Designing a minibinder against a Bacillota MPN domain protein

The binder covers a largely helical patch on an MPN domain-containing protein from Bacillota, where hydrophobic side chains lie among arginines, a lysine and a glutamate. All structures and binding effects here are model predictions, and experiments might show something different.

The target sequence is: MPEDAVKFFSYLALLDQEHFDTVFLNTKNEVLGKKNIFKGSLDACVAHPREIFKEAFRMSAASIICAHNHPSGDPHPSKEDIIVGKRLHEVGRLMGVELLDFIVIGHNGRYFSFKEKEIFERRM

The starting binder, 66 residues in three helices, is: DPEVERETEENLAEMKELLKYSDKLPIDDRAHLATLYFLVASGILTDPDETRREIRKIKRKFKEVQ

Folding the sequences together gives this model.
């Protein structure tokens, strides 16, 4: 459920710069691990999937969830957030490591879930 | 440029096929193919000749694991 993932990533709301974190799950949806992929503004050149999927393959993850915070507190996704999330979802589908959600964490419990808002279903 | 667009779509289609069978590849090569697809599909890597050269390198890796 998006609420469970948001709770897991709530620590991101406390950070003073942007972080991009990925949690890796097995077939039973148990957490295999978590990794901070990078710090700083999300950019498709920086957020490319090499480190994400390399770790997923190493852990034999069945699925992943990605989360990213906006220090401004506004969880509305940028154009780059949309591009990165949708492309990671497409790559994950092709490789058998499903991206279950891509979440932007804001302040005061606010968040934007790509799964909840059906972003993955929209045409590019 | 219509020719660039066509070649890019051909390269994307080919990479999609290779991704379906990429579990045969070592982890680093799987990650490389995933990254190449992402960069082309996102419009970051726009040169279809460079993409084709990278695809040929990946195809050689598939042959090596036979």
């Amino acid at each position: 459920m998006p609420e469970d993932a948001v709770k897991f990533f709530s620590y991101l709301a406390l950070l003073d710069q942007e972080h991009f974190d990925t949690v890796f799950l097995n077939t039973k949806n148990e957490v295999l691990g978590k990794k901070n992929i990078f710090k700083g503004s999300l950019d498709a050149c920086v957020a490319h999937p090499r480190e994400i999927f390399k770790e997923a393959f190493r852990m034999s993850a069945a699925s992943i969830i990605c989360a990213h915070n906006h220090p401004s507190g506004d969880p509305h996704p940028s154009k780059e957030d949309i591009i990165v999330g949708k492309r990671l979802h497409e790559v994950g589908r092709l490789m058998g490591v499903e991206l279950l959600d891509f979440i932007v964490i804001g302040h005061n419990g606010r968040y934007f879930s790509f799964k909840e808002k059906e972003i993955f279903e929209r045409r590019m | 440029d219509p020719e660039v667009e066509r070649e890019t779509e051909e390269n994307l289609a080919e990479m999609k096929e290779l991704l379906k069978y990429s579990d045969k590849l070592p982890i680093d090569d799987r990650a490389h193919l995933a990254t190449l697809y992402f960069l082309v599909a996102s419009g970051i890597l726009t040169d279809p000749d460079e993409t084709r050269r990278e695809i040929r390198k990946i195809k050689r890796k598939f042959k090596e694991v036979q």

The binder's second helix makes most of the contacts, running from Ile27, against the target's Lys54, Phe57 and Arg58, to Ala41, against the target's Arg87. Its first helix reaches the target's Leu94 and Met95. Each mutant is made from the working design, the best so far, and compared with it.

When Phe38Ile is introduced, the complex is predicted to be tighter. In the middle of the second helix, the phenylalanine touches the target's Ala44, His48, Pro49, Arg87 and Leu88, whereas isoleucine keeps Pro49 and Arg87 and adds Val91. The binder's first helix also engages more, with Lys16 forming a salt bridge to the target's Glu90, Leu19 reaching Val91 and Lys20 reaching Leu94, although Thr35 and Tyr37 lose some packing. The smaller side chain may let the binder settle more snugly. This becomes the working design.

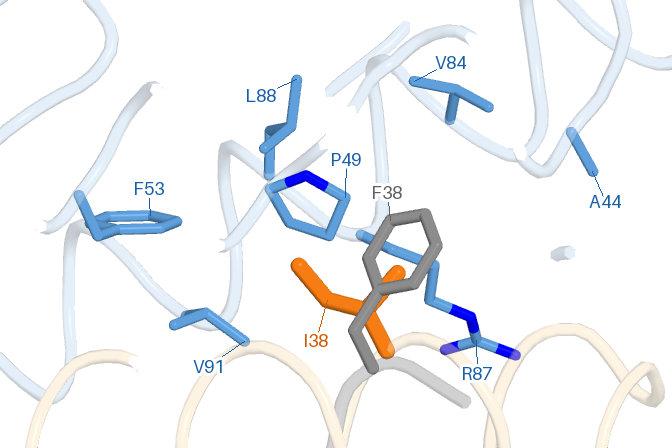
Phe38Ile beside the target's Pro49, Arg87, Leu88 and Val91, with the old side chain gray, the new one orange and target residues blue. Here and below, any dashes link polar atoms that lie close in one sampled model; a bond that most other predictions lack is treated as absent in the text.

With Lys16Asp/Ser22Thr in the working design, predicted binding is greatly weakened, and no reliable complex emerges. Lys16 pairs with the target's Glu90 and rests on Leu94, while Ser22, in a loop, only grazes the target's Met95. Aspartate would face Glu90 with a like charge, a plausible cause, though the replacements are not tested separately.

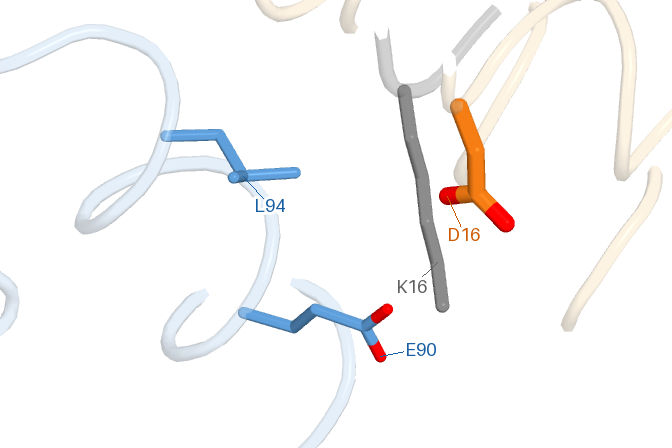
Lys16Asp with the target's Glu90 and Leu94.

Given Ile27Glu/Asp28Gln, the binder is predicted to bind much worse, and its placement becomes uncertain. At the start of the second helix, Ile27 lies against the target's Lys54, Phe57 and Arg58, and Asp28 forms a salt bridge with that lysine. The pair probably gives up both hydrophobic cover and an established charge pairing.

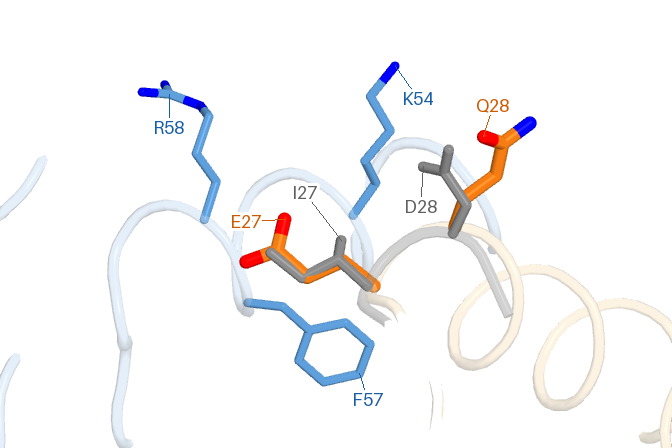
Ile27Glu/Asp28Gln with the target's Lys54, Phe57 and Arg58.

Lys16Asn/Leu19Asn makes the predicted complex far weaker, with no dependable arrangement. In the working design, Leu19 on the first helix covers the target's Val91, Leu94 and Met95. Short, neutral, polar asparagine seems a poor substitute either for that leucine or for the lysine that pairs with the target's Glu90.

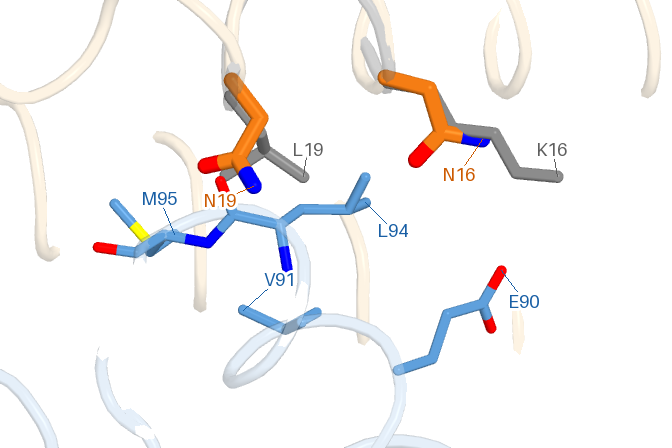
Lys16Asn/Leu19Asn, laid onto the earlier pose, with the target's Glu90, Val91, Leu94 and Met95.

Introducing Thr35Phe/Tyr37His sharply reduces predicted binding and leaves the docking unresolved. Midway along the second helix, Thr35 hydrogen-bonds to the backbone of the target's Arg50, while Tyr37 hydrogen-bonds to the target's Glu90 and lies against Val91. Phenylalanine is bulky and has no hydroxyl, and histidine has less reach than tyrosine, so either could be responsible.

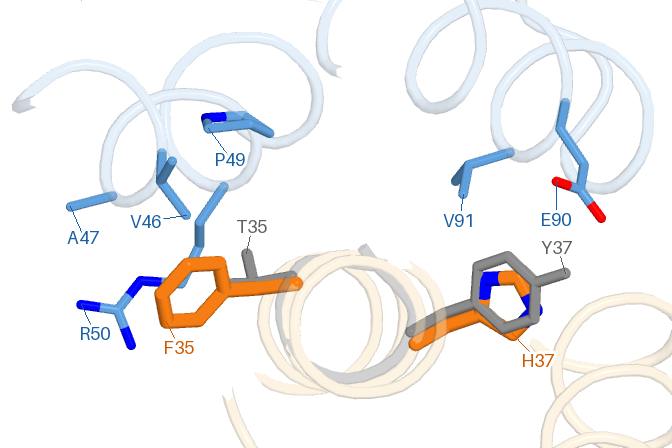
Thr35Phe/Tyr37His with the target's Pro49, Arg50, Glu90 and Val91.

A binder carrying Ile27Glu/Ile44Met is expected to bind much worse, and it finds no convincing position. The binder's Ile44 sits in a loop touching the target's Ala44. Both mutants containing Ile27Glu fare badly, which suggests that hydrophobic contact with the target's Phe57 matters more than an acid near its Lys54 and Arg58, although neither isolates the change.

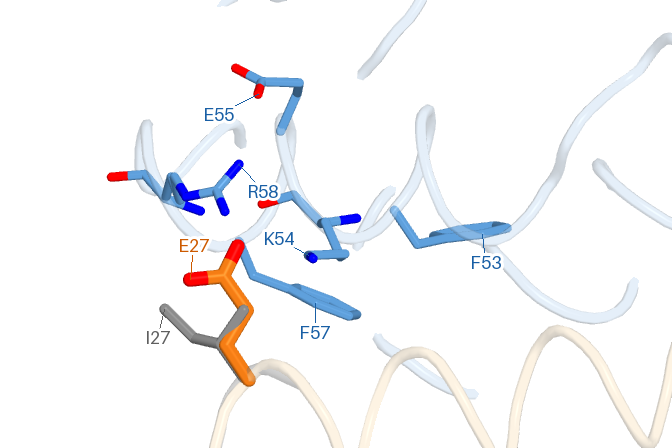
Ile27Glu, laid onto the earlier pose, with the target's Lys54, Phe57 and Arg58.

With Lys20Phe/Ser22Tyr, the modelled complex is far weaker and has no trustworthy geometry. Lys20, on the first helix, leans on the target's Leu94, and Ser22 just brushes Met95. Aromatic rings might seem suited to these hydrophobic neighbours, but they may be too bulky for this edge.

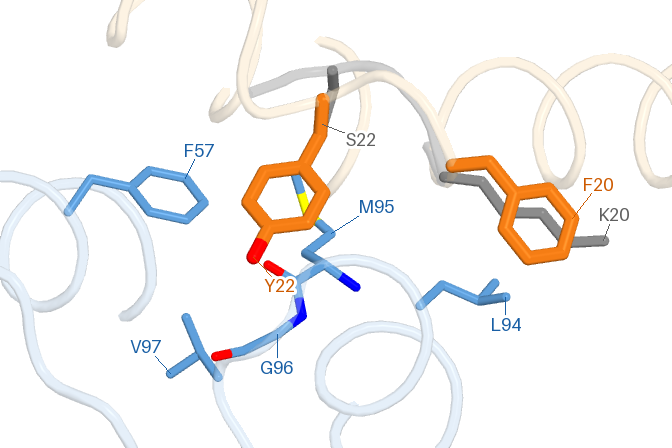
Lys20Phe/Ser22Tyr, laid onto the earlier pose, with the target's Phe57, Leu94 and Met95.

Arg30Thr greatly weakens predicted binding, and the binder can no longer be placed reliably. Here a single replacement is responsible. Arg30 extends from the second helix to lie against the target's Phe57. Arginine's long chain and flat, charged tip suit an aromatic ring, and threonine is presumably too short to offer the same cover.

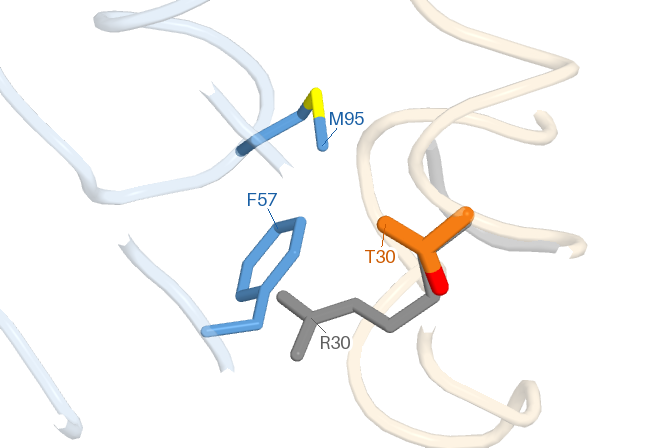
Arg30Thr with the target's Phe57 and Met95.

If the binder is given Tyr21Glu/Pro26Ser, it is predicted to bind better. Neither position, one in the first helix and one in the following loop, touches the target steadily before or after, so the contacts do not explain the gain. Both replacements are carried forward.

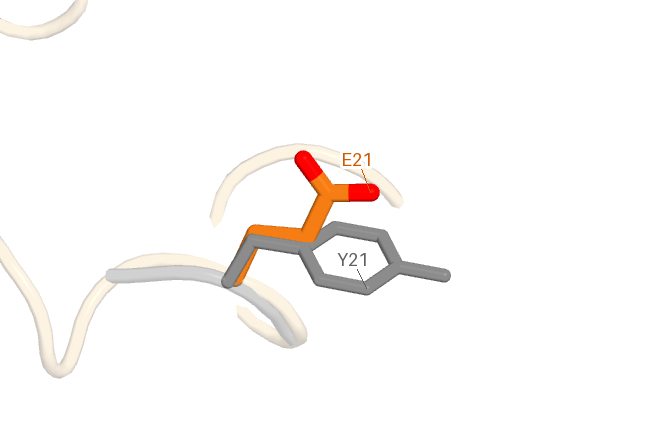
Tyr21Glu, with no target residue near enough to draw.

When Leu45Arg/Arg52Glu is introduced, the predicted complex is tighter. These positions, in a loop and the third helix, also make no lasting contact with the target in either form. Elsewhere, the binder's Leu39 and Ile44 pick up the target's Val46, while Ile44 leaves the target's Cys45 and the binder's His32 loses a hydrogen bond to Arg50. Any benefit appears indirect. The pair joins the working design.

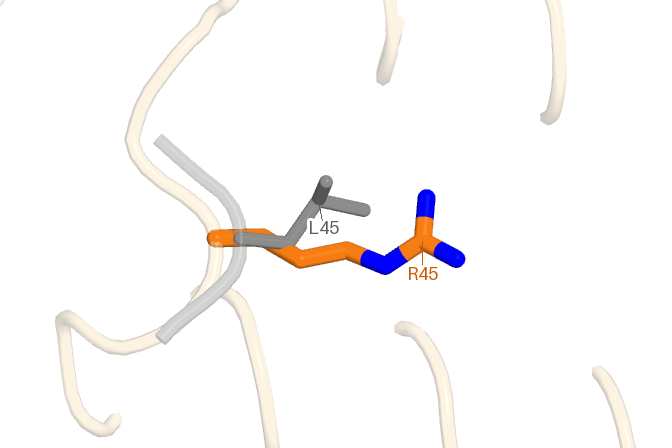
Leu45Arg, with no target residue within drawing range.

Arg30Gln/Ala34Val severely weakens predicted binding, leaving no credible docking. Ala34, a turn along the helix from Arg30, sits against the target's Phe53. Valine may crowd that spot, but glutamine, like threonine, also lacks the length and charge of the arginine that lies on the target's Phe57.

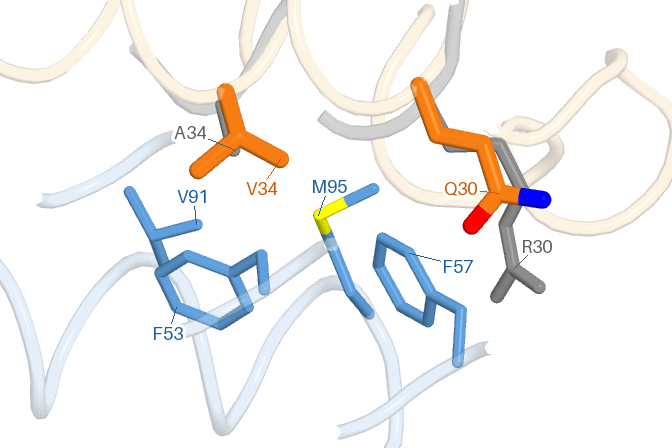
Arg30Gln/Ala34Val, laid onto the earlier pose, with the target's Phe53, Phe57, Val91 and Met95.

With Ala34Ile/Leu39Ile, the binder is expected to bind much worse. Where alanine touches the target's Phe53, Ile34 also reaches Phe57, Val91 and Met95. Meanwhile, binder position 39 loses the target's Val46, and Leu19 loses Val91. More contact need not mean a better fit, and the branched side chain at 34 may be wedging the partners apart.

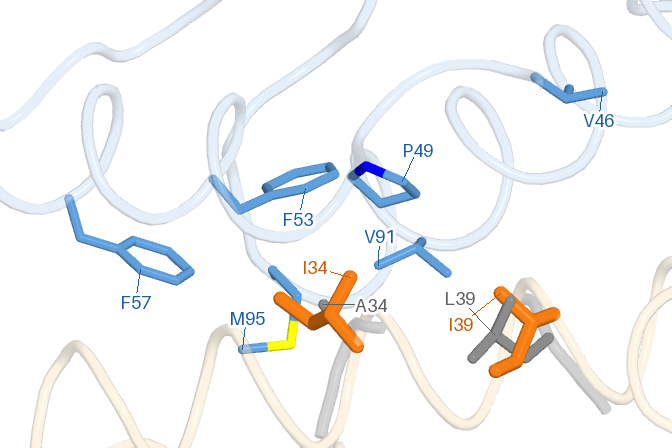
Ala34Ile/Leu39Ile with the target's Val46, Phe53, Phe57, Val91 and Met95.

Ala41Gly/Ile44Val gives a weaker predicted complex. Near the end of the second helix, Ala41 rests on the target's Arg87 and hydrogen-bonds to it through its own backbone, whereas glycine only skims Arg87 and Ile83. The binder's Val44 and Leu39 both lose the target's Val46. Trimming these side chains seems to loosen this end, despite new contacts from Arg30 to the target's Met95 and from Thr35 to its Pro49.

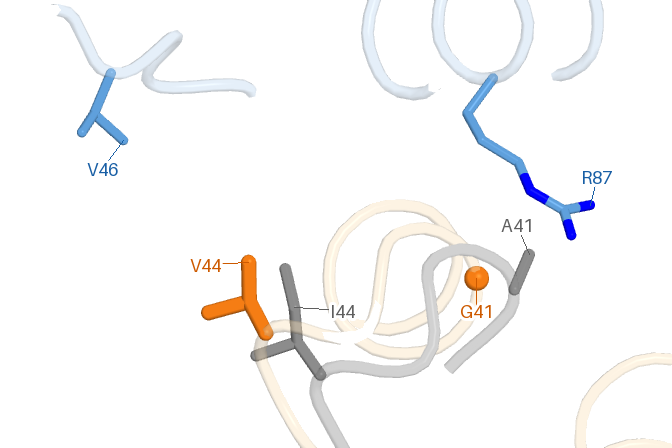
Ala41Gly/Ile44Val with the target's Val46 and Arg87.

Adding Ala31Asn/Ala41Glu to the working design greatly reduces predicted binding, and the arrangement of the partners is left in doubt. Ala31, on the second helix, fits against the target's Arg50 and Lys54. Both alanines may mark places too tight for larger polar groups, even though glutamate could in principle pair with the target's Arg87.

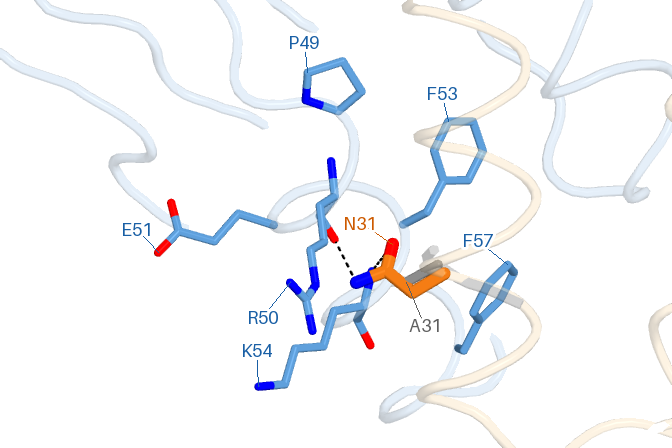
Ala31Asn with the target's Arg50, Phe53 and Lys54.

Given Leu19Ile/Arg30Val, the binder is expected to bind far worse, with no settled position. Isoleucine preserves the hydrophobicity of Leu19 but changes the shape presented to the target's Val91, Leu94 and Met95. Its effect is hard to judge, since shortening Arg30, which covers the target's Phe57, could suffice to explain the loss.

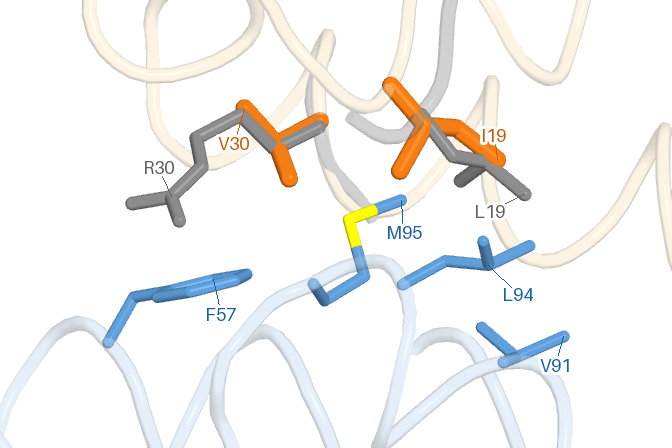
Leu19Ile/Arg30Val with the target's Phe57, Val91, Leu94 and Met95.

With Val65Ala, the predicted complex is essentially no different. This position at the end of the third helix has no steady contact with the target as either residue. The working design keeps valine.

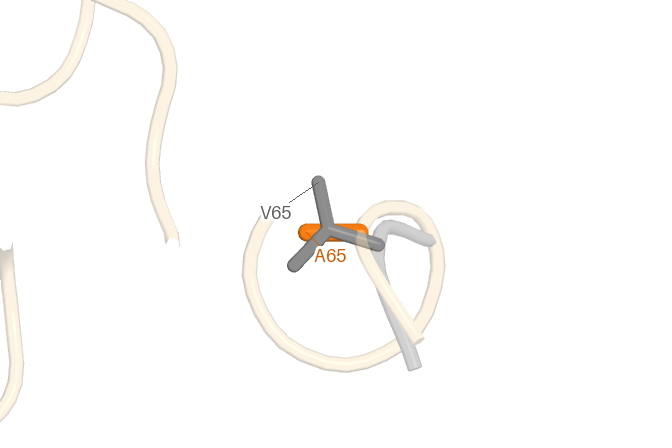
Val65Ala, with no target residue close enough to show.

When Leu39Glu/Phe62Leu is introduced, predicted binding improves. Glu39, on the second helix, gives up the leucine's contact with the target's Val46, and position 62 in the third helix stays clear of the interface. The binder's Lys16 also slips off the target's Leu94. These contacts do not account for the gain, but they suggest that touching Val46 from position 39 is dispensable, which casts more suspicion on Ala34Ile in the earlier pair. Both replacements are kept.

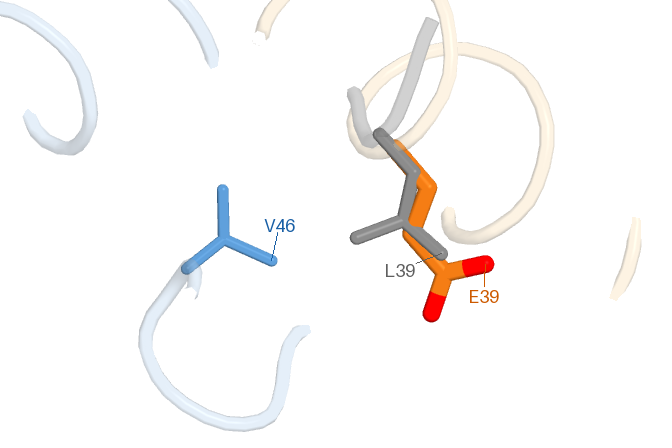
Leu39Glu with the target's Val46.

A binder with Ala41Val/Ser42Asp is expected to bind much worse. Asp42 forms a salt bridge with the target's Arg87, which serine hardly touches. However, Val41, though still against that arginine, lacks alanine's backbone hydrogen bond, and the binder's Leu19 loses the target's Val91. The new charge pair apparently cannot make up for a disturbed fit.

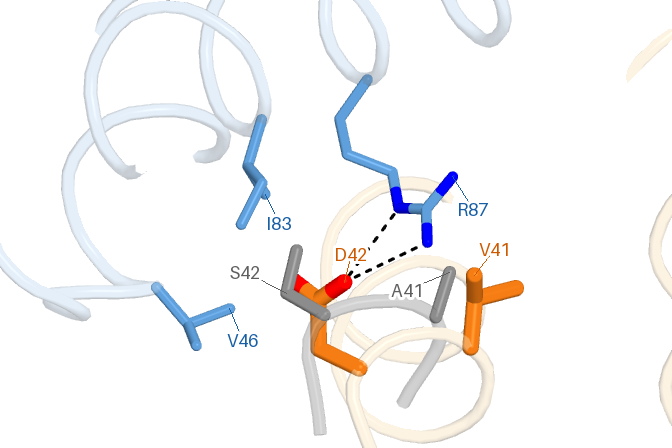
Ala41Val/Ser42Asp with the target's Val46, Ile83 and Arg87.

The best design overall carries Tyr21Glu/Pro26Ser/Phe38Ile/Leu39Glu/Leu45Arg/Arg52Glu/Phe62Leu. It is predicted to bind far better than the starting binder, and its interface is modelled with confidence.

Its sequence is: DPEVERETEENLAEMKELLKESDKLSIDDRAHLATLYIEVASGIRTDPDETEREIRKIKRKLKEVQ

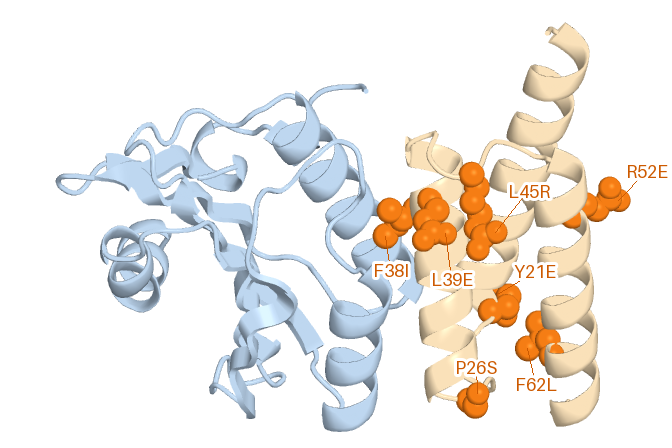
The final complex, with the target pale blue, the binder pale orange and side chains that differ from the start as orange spheres.

For this target, the predictions favor a close-fitting second helix supported by the first. Position 38 prefers isoleucine to phenylalanine against the target's Pro49, Arg87, Leu88 and Val91, and position 30 wants the long arginine over the target's Phe57 and Met95. These are the interface preferences established by single replacements.

The paired replacements suggest keeping hydrophobic Leu19 on the target's Val91, Leu94 and Met95, Ile27 by its Phe57, and small alanines at binder positions 31, 34 and 41. They also favor the binder's existing polar contacts: Lys16 and Tyr37 with the target's Glu90, Asp28 with its Lys54, and Thr35 with the backbone of its Arg50. The changes to avoid appear to be shortening Arg30, enlarging or removing the alanine side chains, putting polar groups in place of Leu19 or Ile27, and adding rings at positions 20 and 22. An extra contact or salt bridge does not by itself improve predicted binding, while binder positions away from the interface are worth exploring.